# Side-chain changes in a minibinder against a Dermabacter zinc-ribbon domain-containing protein

Target sequence: MTPEISSQWHPTKNGNLRLADVSPESRRMVWWRDPVCGHEFQATPRERDKYERWRYPVCHTILDSLAYHYPEVAEEWSPDNPLSSWEIRPNTSQLAEPPLWVCKNDPAHVWRAMPAARVNGS

Starting binder, 85 residues: HMSELEQVKIQLERLRRIARRKMEKYRREGRPDLAEFFEDLADFLDAAIEAAEAVEENPRYRAFEPSLLRFIRELVEDAEEIVRQ

Folding the sequences together gives this model.
Amino acid sequence: MTPEISSQWHPTKNGNLRLADVSPESRRMVWWRDPVCGHEFQATPRERDKYERWRYPVCHTILDSLAYHYPEVAEEWSPDNPLSSWEIRPNTSQLAEPPLWVCKNDPAHVWRAMPAARVNGS
Amino acid sequence: HMSELEQVKIQLERLRRIARRKMEKYRREGRPDLAEFFEDLADFLDAAIEAAEAVEENPRYRAFEPSLLRFIRELVEDAEEIVRQ
Repeated sequence: MTPEISSQWHPTKNGNLRLADVSPESRRMVWWRDPVCGHEFQATPRERDKYERWRYPVCHTILDSLAYHYPEVAEEWSPDNPLSSWEIRPNTSQLAEPPLWVCKNDPAHVWRAMPAARVNGS
Repeated sequence: HMSELEQVKIQLERLRRIARRKMEKYRREGRPDLAEFFEDLADFLDAAIEAAEAVEENPRYRAFEPSLLRFIRELVEDAEEIVRQ
């Protein structure tokens, strides 16, 4: 397994089972968490090793995205963020840290805020 | 009169059809884990088609068309790799 997949082992929902206790070919259903968007899901280690990008489509739903629902807010989403504004939802279960924003009228003005704070009035 | 959005929609529709065919194949083969995988891919591609249509029809998104196209082109590359296997 790659370091990226290994970092997605769910910290609490697998009980005492650790990633080191399962083989990459295991068909045991275990919990994972995307560290960027916070999405939690079940998959076997075998499927994760084979189809890692597949699980991102569920996490990055276009029609529920910040850009789809709040395009005016998304205009200030920084391109330096690891994910596109089309790949994240504005609600809670989202990012491990506040994303970067760039003021459209002053490119030197950069700040961090959670998407929910931007949507709700900030 | 061929827009870039029309071109990527054609690619998305083709890939959605392939993903649905793989979903049906794995259901028949008794592999519901793989069938669900390709069902989710087909649903994601369908959402991308719907987003492209919304961007074409709604001036609210006019500033975002380049952002959507870049995202969709990356999605098309990833989906092609997945279905090639």

The binder's second and third helices and their connecting loop lay against the Dermabacter protein. The site offered nonpolar surface at target I62, L63, Y68, P71 and W86, bordered by the acidic target residues E72, E75 and E87, and it extended to a flank around target Y51 and W54. All structures and binding effects described here were computed; none were measured.

Each step applied several changes to the incumbent, the best design so far. Changes were carried forward only when the variant replaced it.

## Helix 2 and the contacts around target I62

Step 1 made D33S+A47D+F71L. In helix 2, binder D33 sat near the like-charged target E47, and binder A47 touched target L63. In helix 3, F71 rested against target I62, W86 and E87. With this variant in place, the binder was predicted to bind about as before, and the incumbent stayed. Binder D47 hydrogen-bonded to target H60, while the smaller L71 no longer reached target W86. Gains and losses may have cancelled.

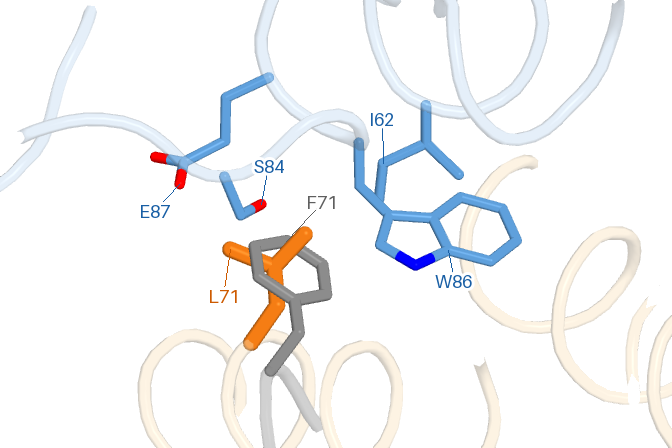
Binder change F71L beside target I62, W86 and E87, with the old side chain gray, the new one orange and target residues blue. Here and below, any dashes link polar atoms that lie close in one sampled model; the discussion ignores those that don't recur across predictions.

Step 2 made D40L+V55Y+F71V. In helix 2, D40 had touched target V58 and binder V55 had grazed target W86, which binder F71 also contacted. The variant's modelled grip loosened. No reliable pose emerged, so the cause was uncertain, although valine would offer much less packing surface than the F71 ring.

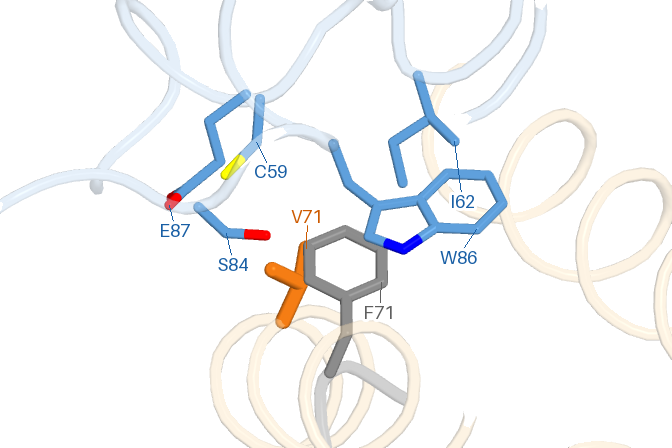
Binder change F71V near target I62, W86 and E87.

Step 3 made D33S+F37L+R60K. Near D33 in helix 2, F37 had lain against target Y51 and W54. Binder R60, in the loop, had hydrogen-bonded to the target H69 backbone, touched target P71 and formed a salt bridge with target E72. Following these changes, predicted binding was essentially unaltered. K60 and L37 only brushed the target, and S33 made no steady contact. Removing the acid at position 33 may have offset the losses, or these contacts may have been dispensable here.

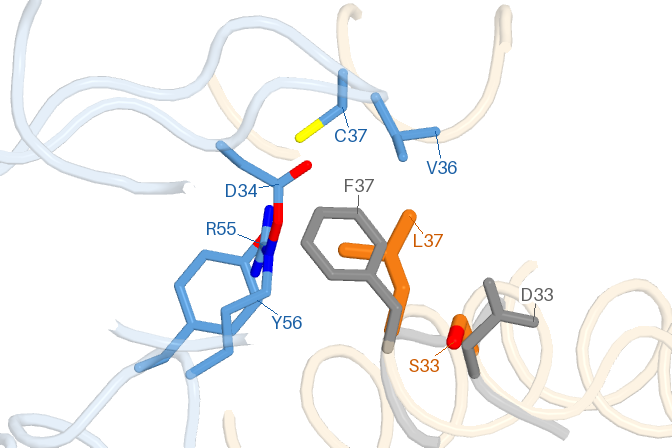
F37L and D33S near target V36, R55 and Y56, with the old binder laid onto the new pose.

Step 4 made D33E+F38Y+R60F, altering the acid near target E47, a helix 2 ring with no steady target contact, and the arginine paired with target E72. On this prediction, the changes would make binding weaker. The variant could not be placed with confidence. Phenylalanine cannot form a salt bridge and, unlike step 3, this variant kept an acid at position 33; either could have contributed.

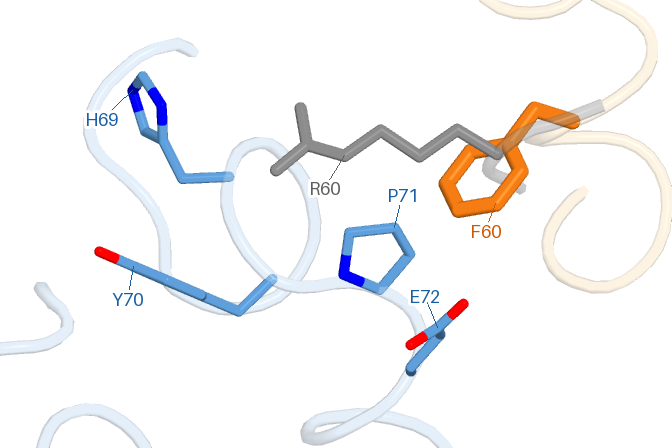
Binder change R60F beside target H69, P71 and E72.

## The flank around target E47 and W54

Step 5 made R31M+F37Y+L41N. Binder R31, in a loop, had been close to the similarly charged target R27 and R46, while binder F37 and L41 both touched target W54. With these changes, the design likely ranked alongside the incumbent in predicted binding. Y37 met target E47, N41 still touched target W54, and M31 had no steady partner. The flank thus appeared to accept more polar side chains.

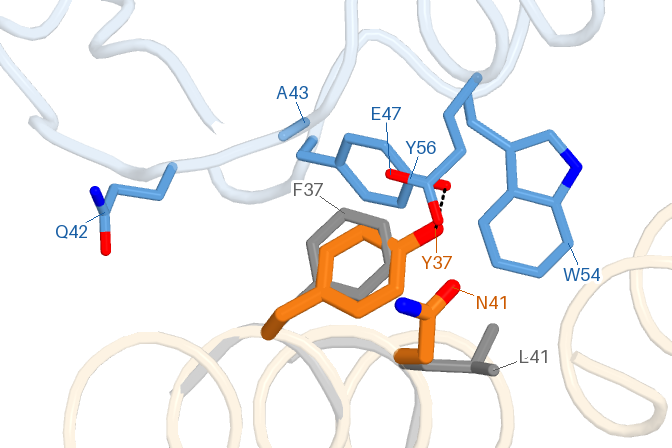
F37Y and L41N near target E47 and W54, with the old binder laid onto the new pose.

Step 6 made D33E+F38Q+L68K. Binder D33 had neighboured target E47, binder F38 had lacked a steady partner, and L68 in helix 3 had rested on target W86. Once these changes were made, the binder was predicted to bind far more loosely. No dependable pose was found. Lysine probably suited the tryptophan surface poorly, and losing F38 may have disturbed the binder's own packing.

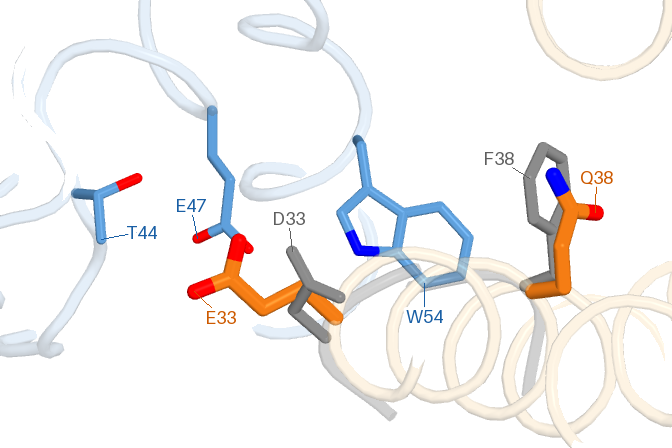
D33E and F38Q near target T44, E47 and W54, with the variant laid onto the incumbent's pose.

Step 7 made R31L+D33H+A47L, replacing both residues that sat near like charges and the alanine against target L63. The variant's computed grip loosened. Its placement was too uncertain to show why, but removing the apparent repulsions evidently did not ensure a gain.

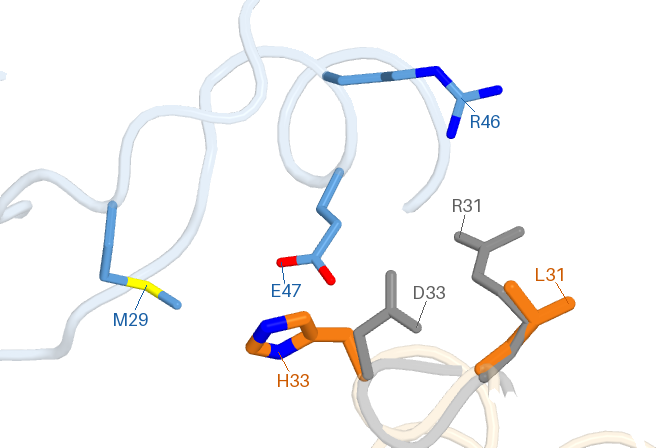
D33H and R31L near target M29, R46 and E47, with the variant laid onto the incumbent's pose.

## The surface around target I62, L63 and E87

Step 8 made L41F+A51L+F71Y. In helix 2, L41 had touched target W54 and A51 had skimmed target I62, L63 and W86, overlapping the patch under binder F71. Following these changes, predicted binding was greatly reduced. All three side chains grew, so crowding was plausible, but there was no trustworthy pose to confirm it.

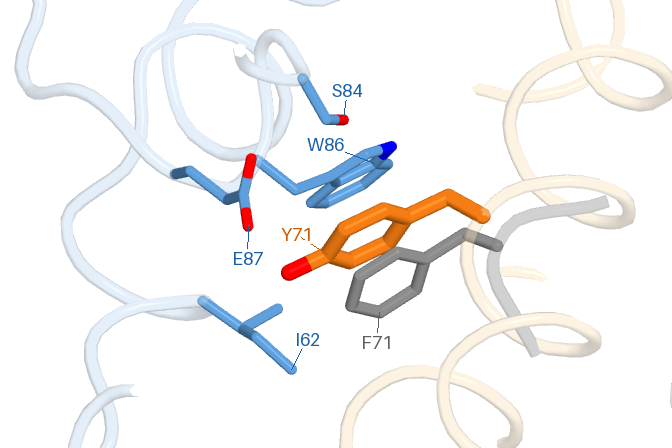
Binder change F71Y among target I62, S84, W86 and E87.

Step 9 made F44L+E50G+Y61P. In helix 2, F44 had covered target P57, H60 and I62, and binder E50 had touched target L63. In the loop, binder Y61 had contacted target Y68 and P71 and hydrogen-bonded to the Y68 backbone. The prediction was for weaker binding. The pose was unresolved; two aromatic rings were gone, and glycine and proline may also have unsettled the binder's backbone.

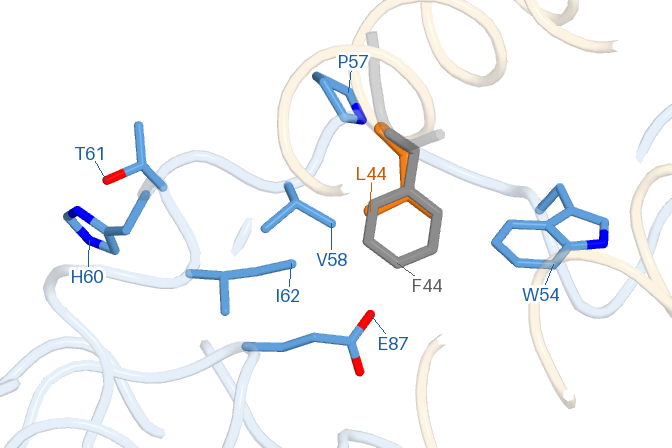
Binder change F44L near target P57, H60 and I62.

Step 10 made F44Y+A47D+E74R. Binder F44 and A47 had lain along the stretch from target P57 to L63, whereas binder E74, in helix 3, had no steady contact. With these changes, the design likely ranked above the incumbent in predicted binding, and all three were carried forward. Y44 touched target V58, C59 and I62, binder D47 touched target I62 and L63, and binder R74 formed a salt bridge with target E87. Reversing a charge near a target acid was a plausible source of the gain, though no variant isolated it.

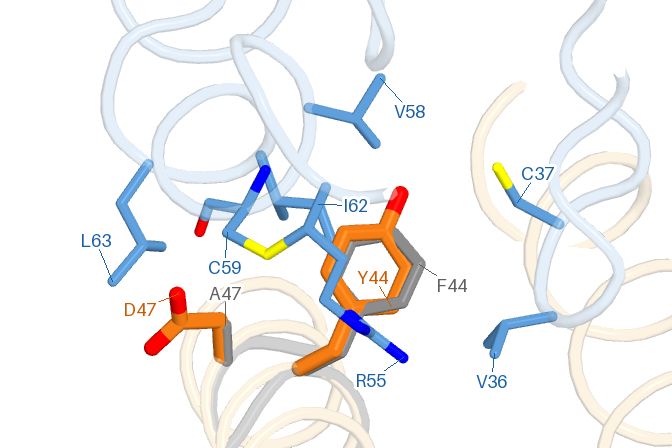
F44Y and A47D near target V58, C59, I62 and L63, with the old binder laid onto the new pose.

Step 11 made R31S+F37A+A79L in the new incumbent. Binder F37 had touched target W54, while binder R31 and A79, the latter in helix 3, had no steady partners. With this variant in place, the binder was expected to bind much as before, so it was not kept. None of the new residues held a contact, again suggesting that the ring at position 37 contributed little.

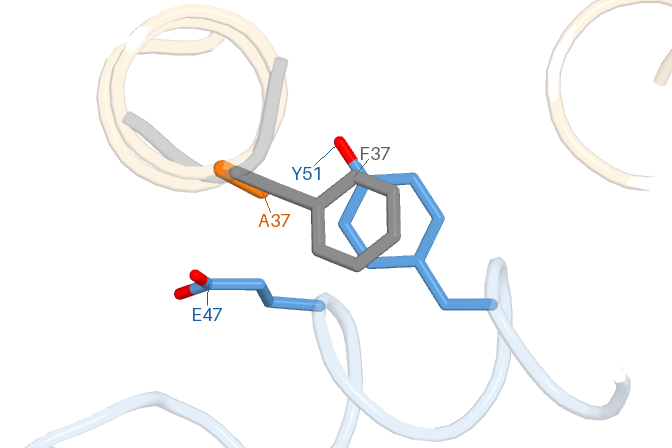
F37A near target E47 and Y51, with the old binder laid onto the new pose.

Step 12 made D33N+D40E+F71Y. Neither aspartate had a steady contact in this incumbent, and F71 still lay on target I62, W86 and E87. The variant's predicted grip loosened. Y71 kept the same partners and E40 reached target V58, so the contacts did not readily explain the decline. The added hydroxyl may have been unwelcome, which would also fit step 8.

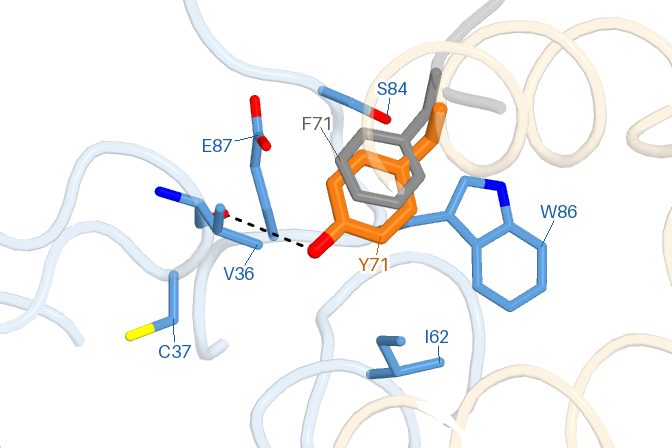
Binder change F71Y beside target I62, W86 and E87.

## The loop and helix 3 against target P71 and W86

Step 13 made E36W+R60W+L75F. Binder E36 in helix 2 and L75 in helix 3 had no steady contacts, while R60 engaged target H69, P71 and E72. Following these changes, modelled binding was sharply reduced. W60 touched target P71 and E72 but lacked the hydrogen bond and salt bridge, and binder W36 met target E4 and R55. The pose shifted and binder Y61 lost its packing against target Y68, suggesting that the bulky rings had displaced a better arrangement.

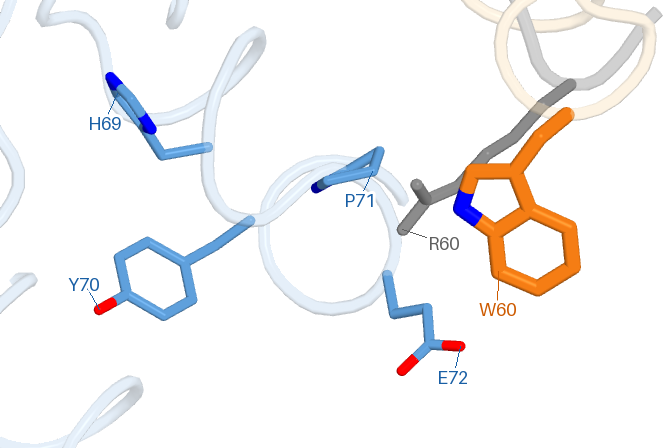
Binder change R60W beside target H69, P71 and E72.

Step 14 made R31Q+L68K+L75W. Of the old residues, only L68 had a steady contact, with target W86. On this prediction, the changes would weaken binding. K68 left that tryptophan, and binder S67 lost its hydrogen bond to it. Binder W75 reached target I62 as binder F71 lost touch with it. Together with step 6, this pointed to a preference for a nonpolar residue at position 68.

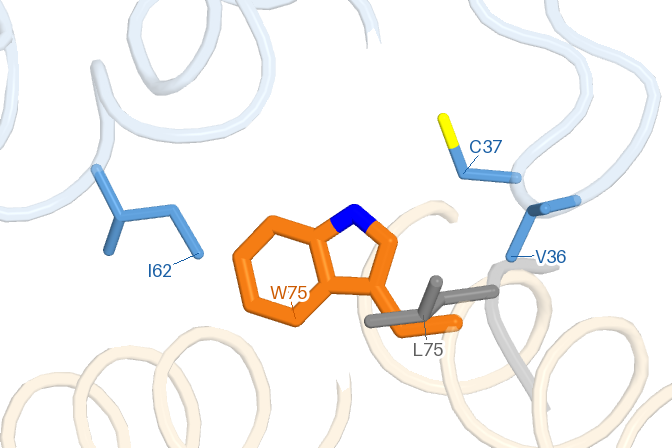
Binder change L75W near target V36, C37 and I62.

Step 15 made E36A+R60T+F71W, replacing an unengaged glutamate, the arginine paired with target E72, and the ring on target I62, W86 and E87. With these changes, the design likely ranked far below the incumbent in predicted binding. No pose was convincing. Threonine could not preserve the salt bridge, and tryptophan may have been too large for position 71.

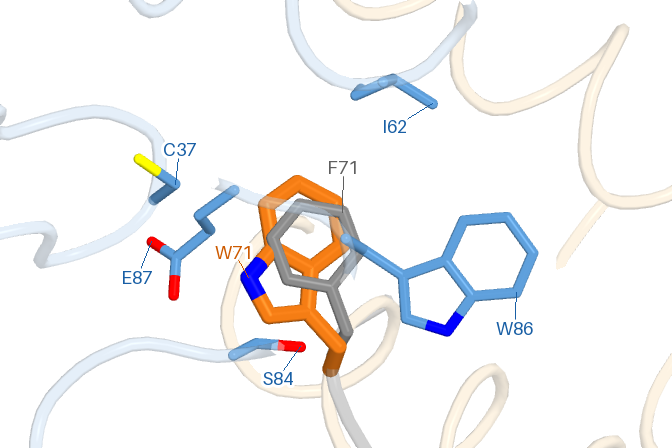
F71W near target I62, W86 and E87, with the variant laid onto the incumbent's pose.

Step 16 made L41Y+F64N+D78I. Binder L41 had only grazed target W54. In helix 3, F64 had rested on target A67, A74 and E75, and binder D78 had no steady partner. Once these changes were made, the binder was predicted to bind far more tightly, and the variant became the incumbent. N64 touched target P71 and hydrogen-bonded to its backbone, whereas binder Y41 and I78 made no steady contact. Binder A51 and Y61 gained packing against target W86, as did binder A63 against target E75. The smaller asparagine may have let this region settle closer, although its effect was not separated from those of the other changes.

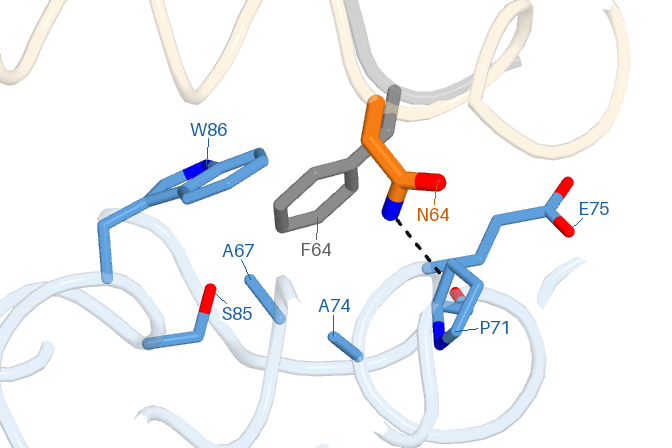
Binder change F64N among target A67, P71, A74 and E75.

Step 17 made D47E+A51W+Y61F. Binder D47 had touched target I62 and L63, and binder A51 and Y61 had touched target W86, with Y61 also hydrogen-bonded to the target Y68 backbone. The variant's modelled grip loosened greatly. F61 kept its packing but lost the hydrogen bond, E47 disengaged, and W51 lay on target I62 and L63. The pose shifted, and binder R60 lost its salt bridge. Extra bulk at position 51 and the missing hydroxyl were both plausible causes.

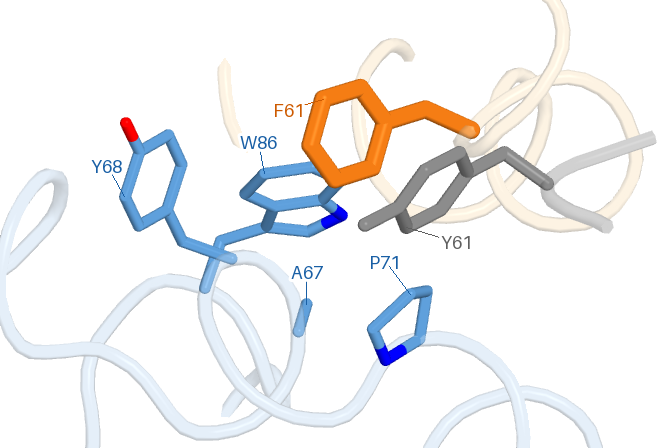
Binder change Y61F beside target Y68, P71 and W86.

## The interface as a whole

The best design came from step 16. It carried L41Y+F44Y+A47D+F64N+E74R+D78I and was predicted to bind far better than the starting binder, with a confidently modelled interface.

Final binder sequence: HMSELEQVKIQLERLRRIARRKMEKYRREGRPDLAEFFEDYADYLDDAIEAAEAVEENPRYRANEPSLLRFIRRLVEIAEEIVRQ

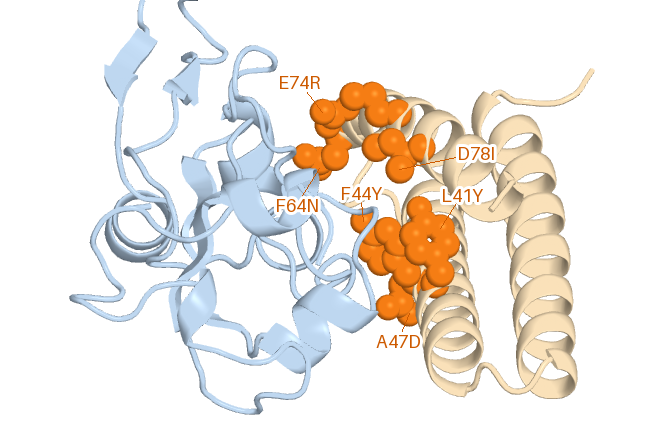
The final complex, with the target pale blue, the binder pale orange and side chains that differ from the start as orange spheres.

Because changes came in groups, preferences at single positions remained inferences. The predictions favored nonpolar cover for target W86 from binder A51, V55, Y61, L68 and F71, with a hydrogen bond from binder S67. Binder Y44, D47 and E50 covered the neighbouring target I62 and L63. Around this centre, they favored hydrogen-bond donors for the target backbone at binder R60, Y61 and N64, and arginines at binder positions 60 and 74 opposite target E72 and E87.

Binder positions 31 and 37 appeared permissive. The predictions disfavored variants with bulk at position 51, an aromatic residue at 60, loss of the tyrosine at 61 or lysine at 68. At position 71 they favored keeping phenylalanine, with leucine tolerated, and avoiding valine, tyrosine and tryptophan.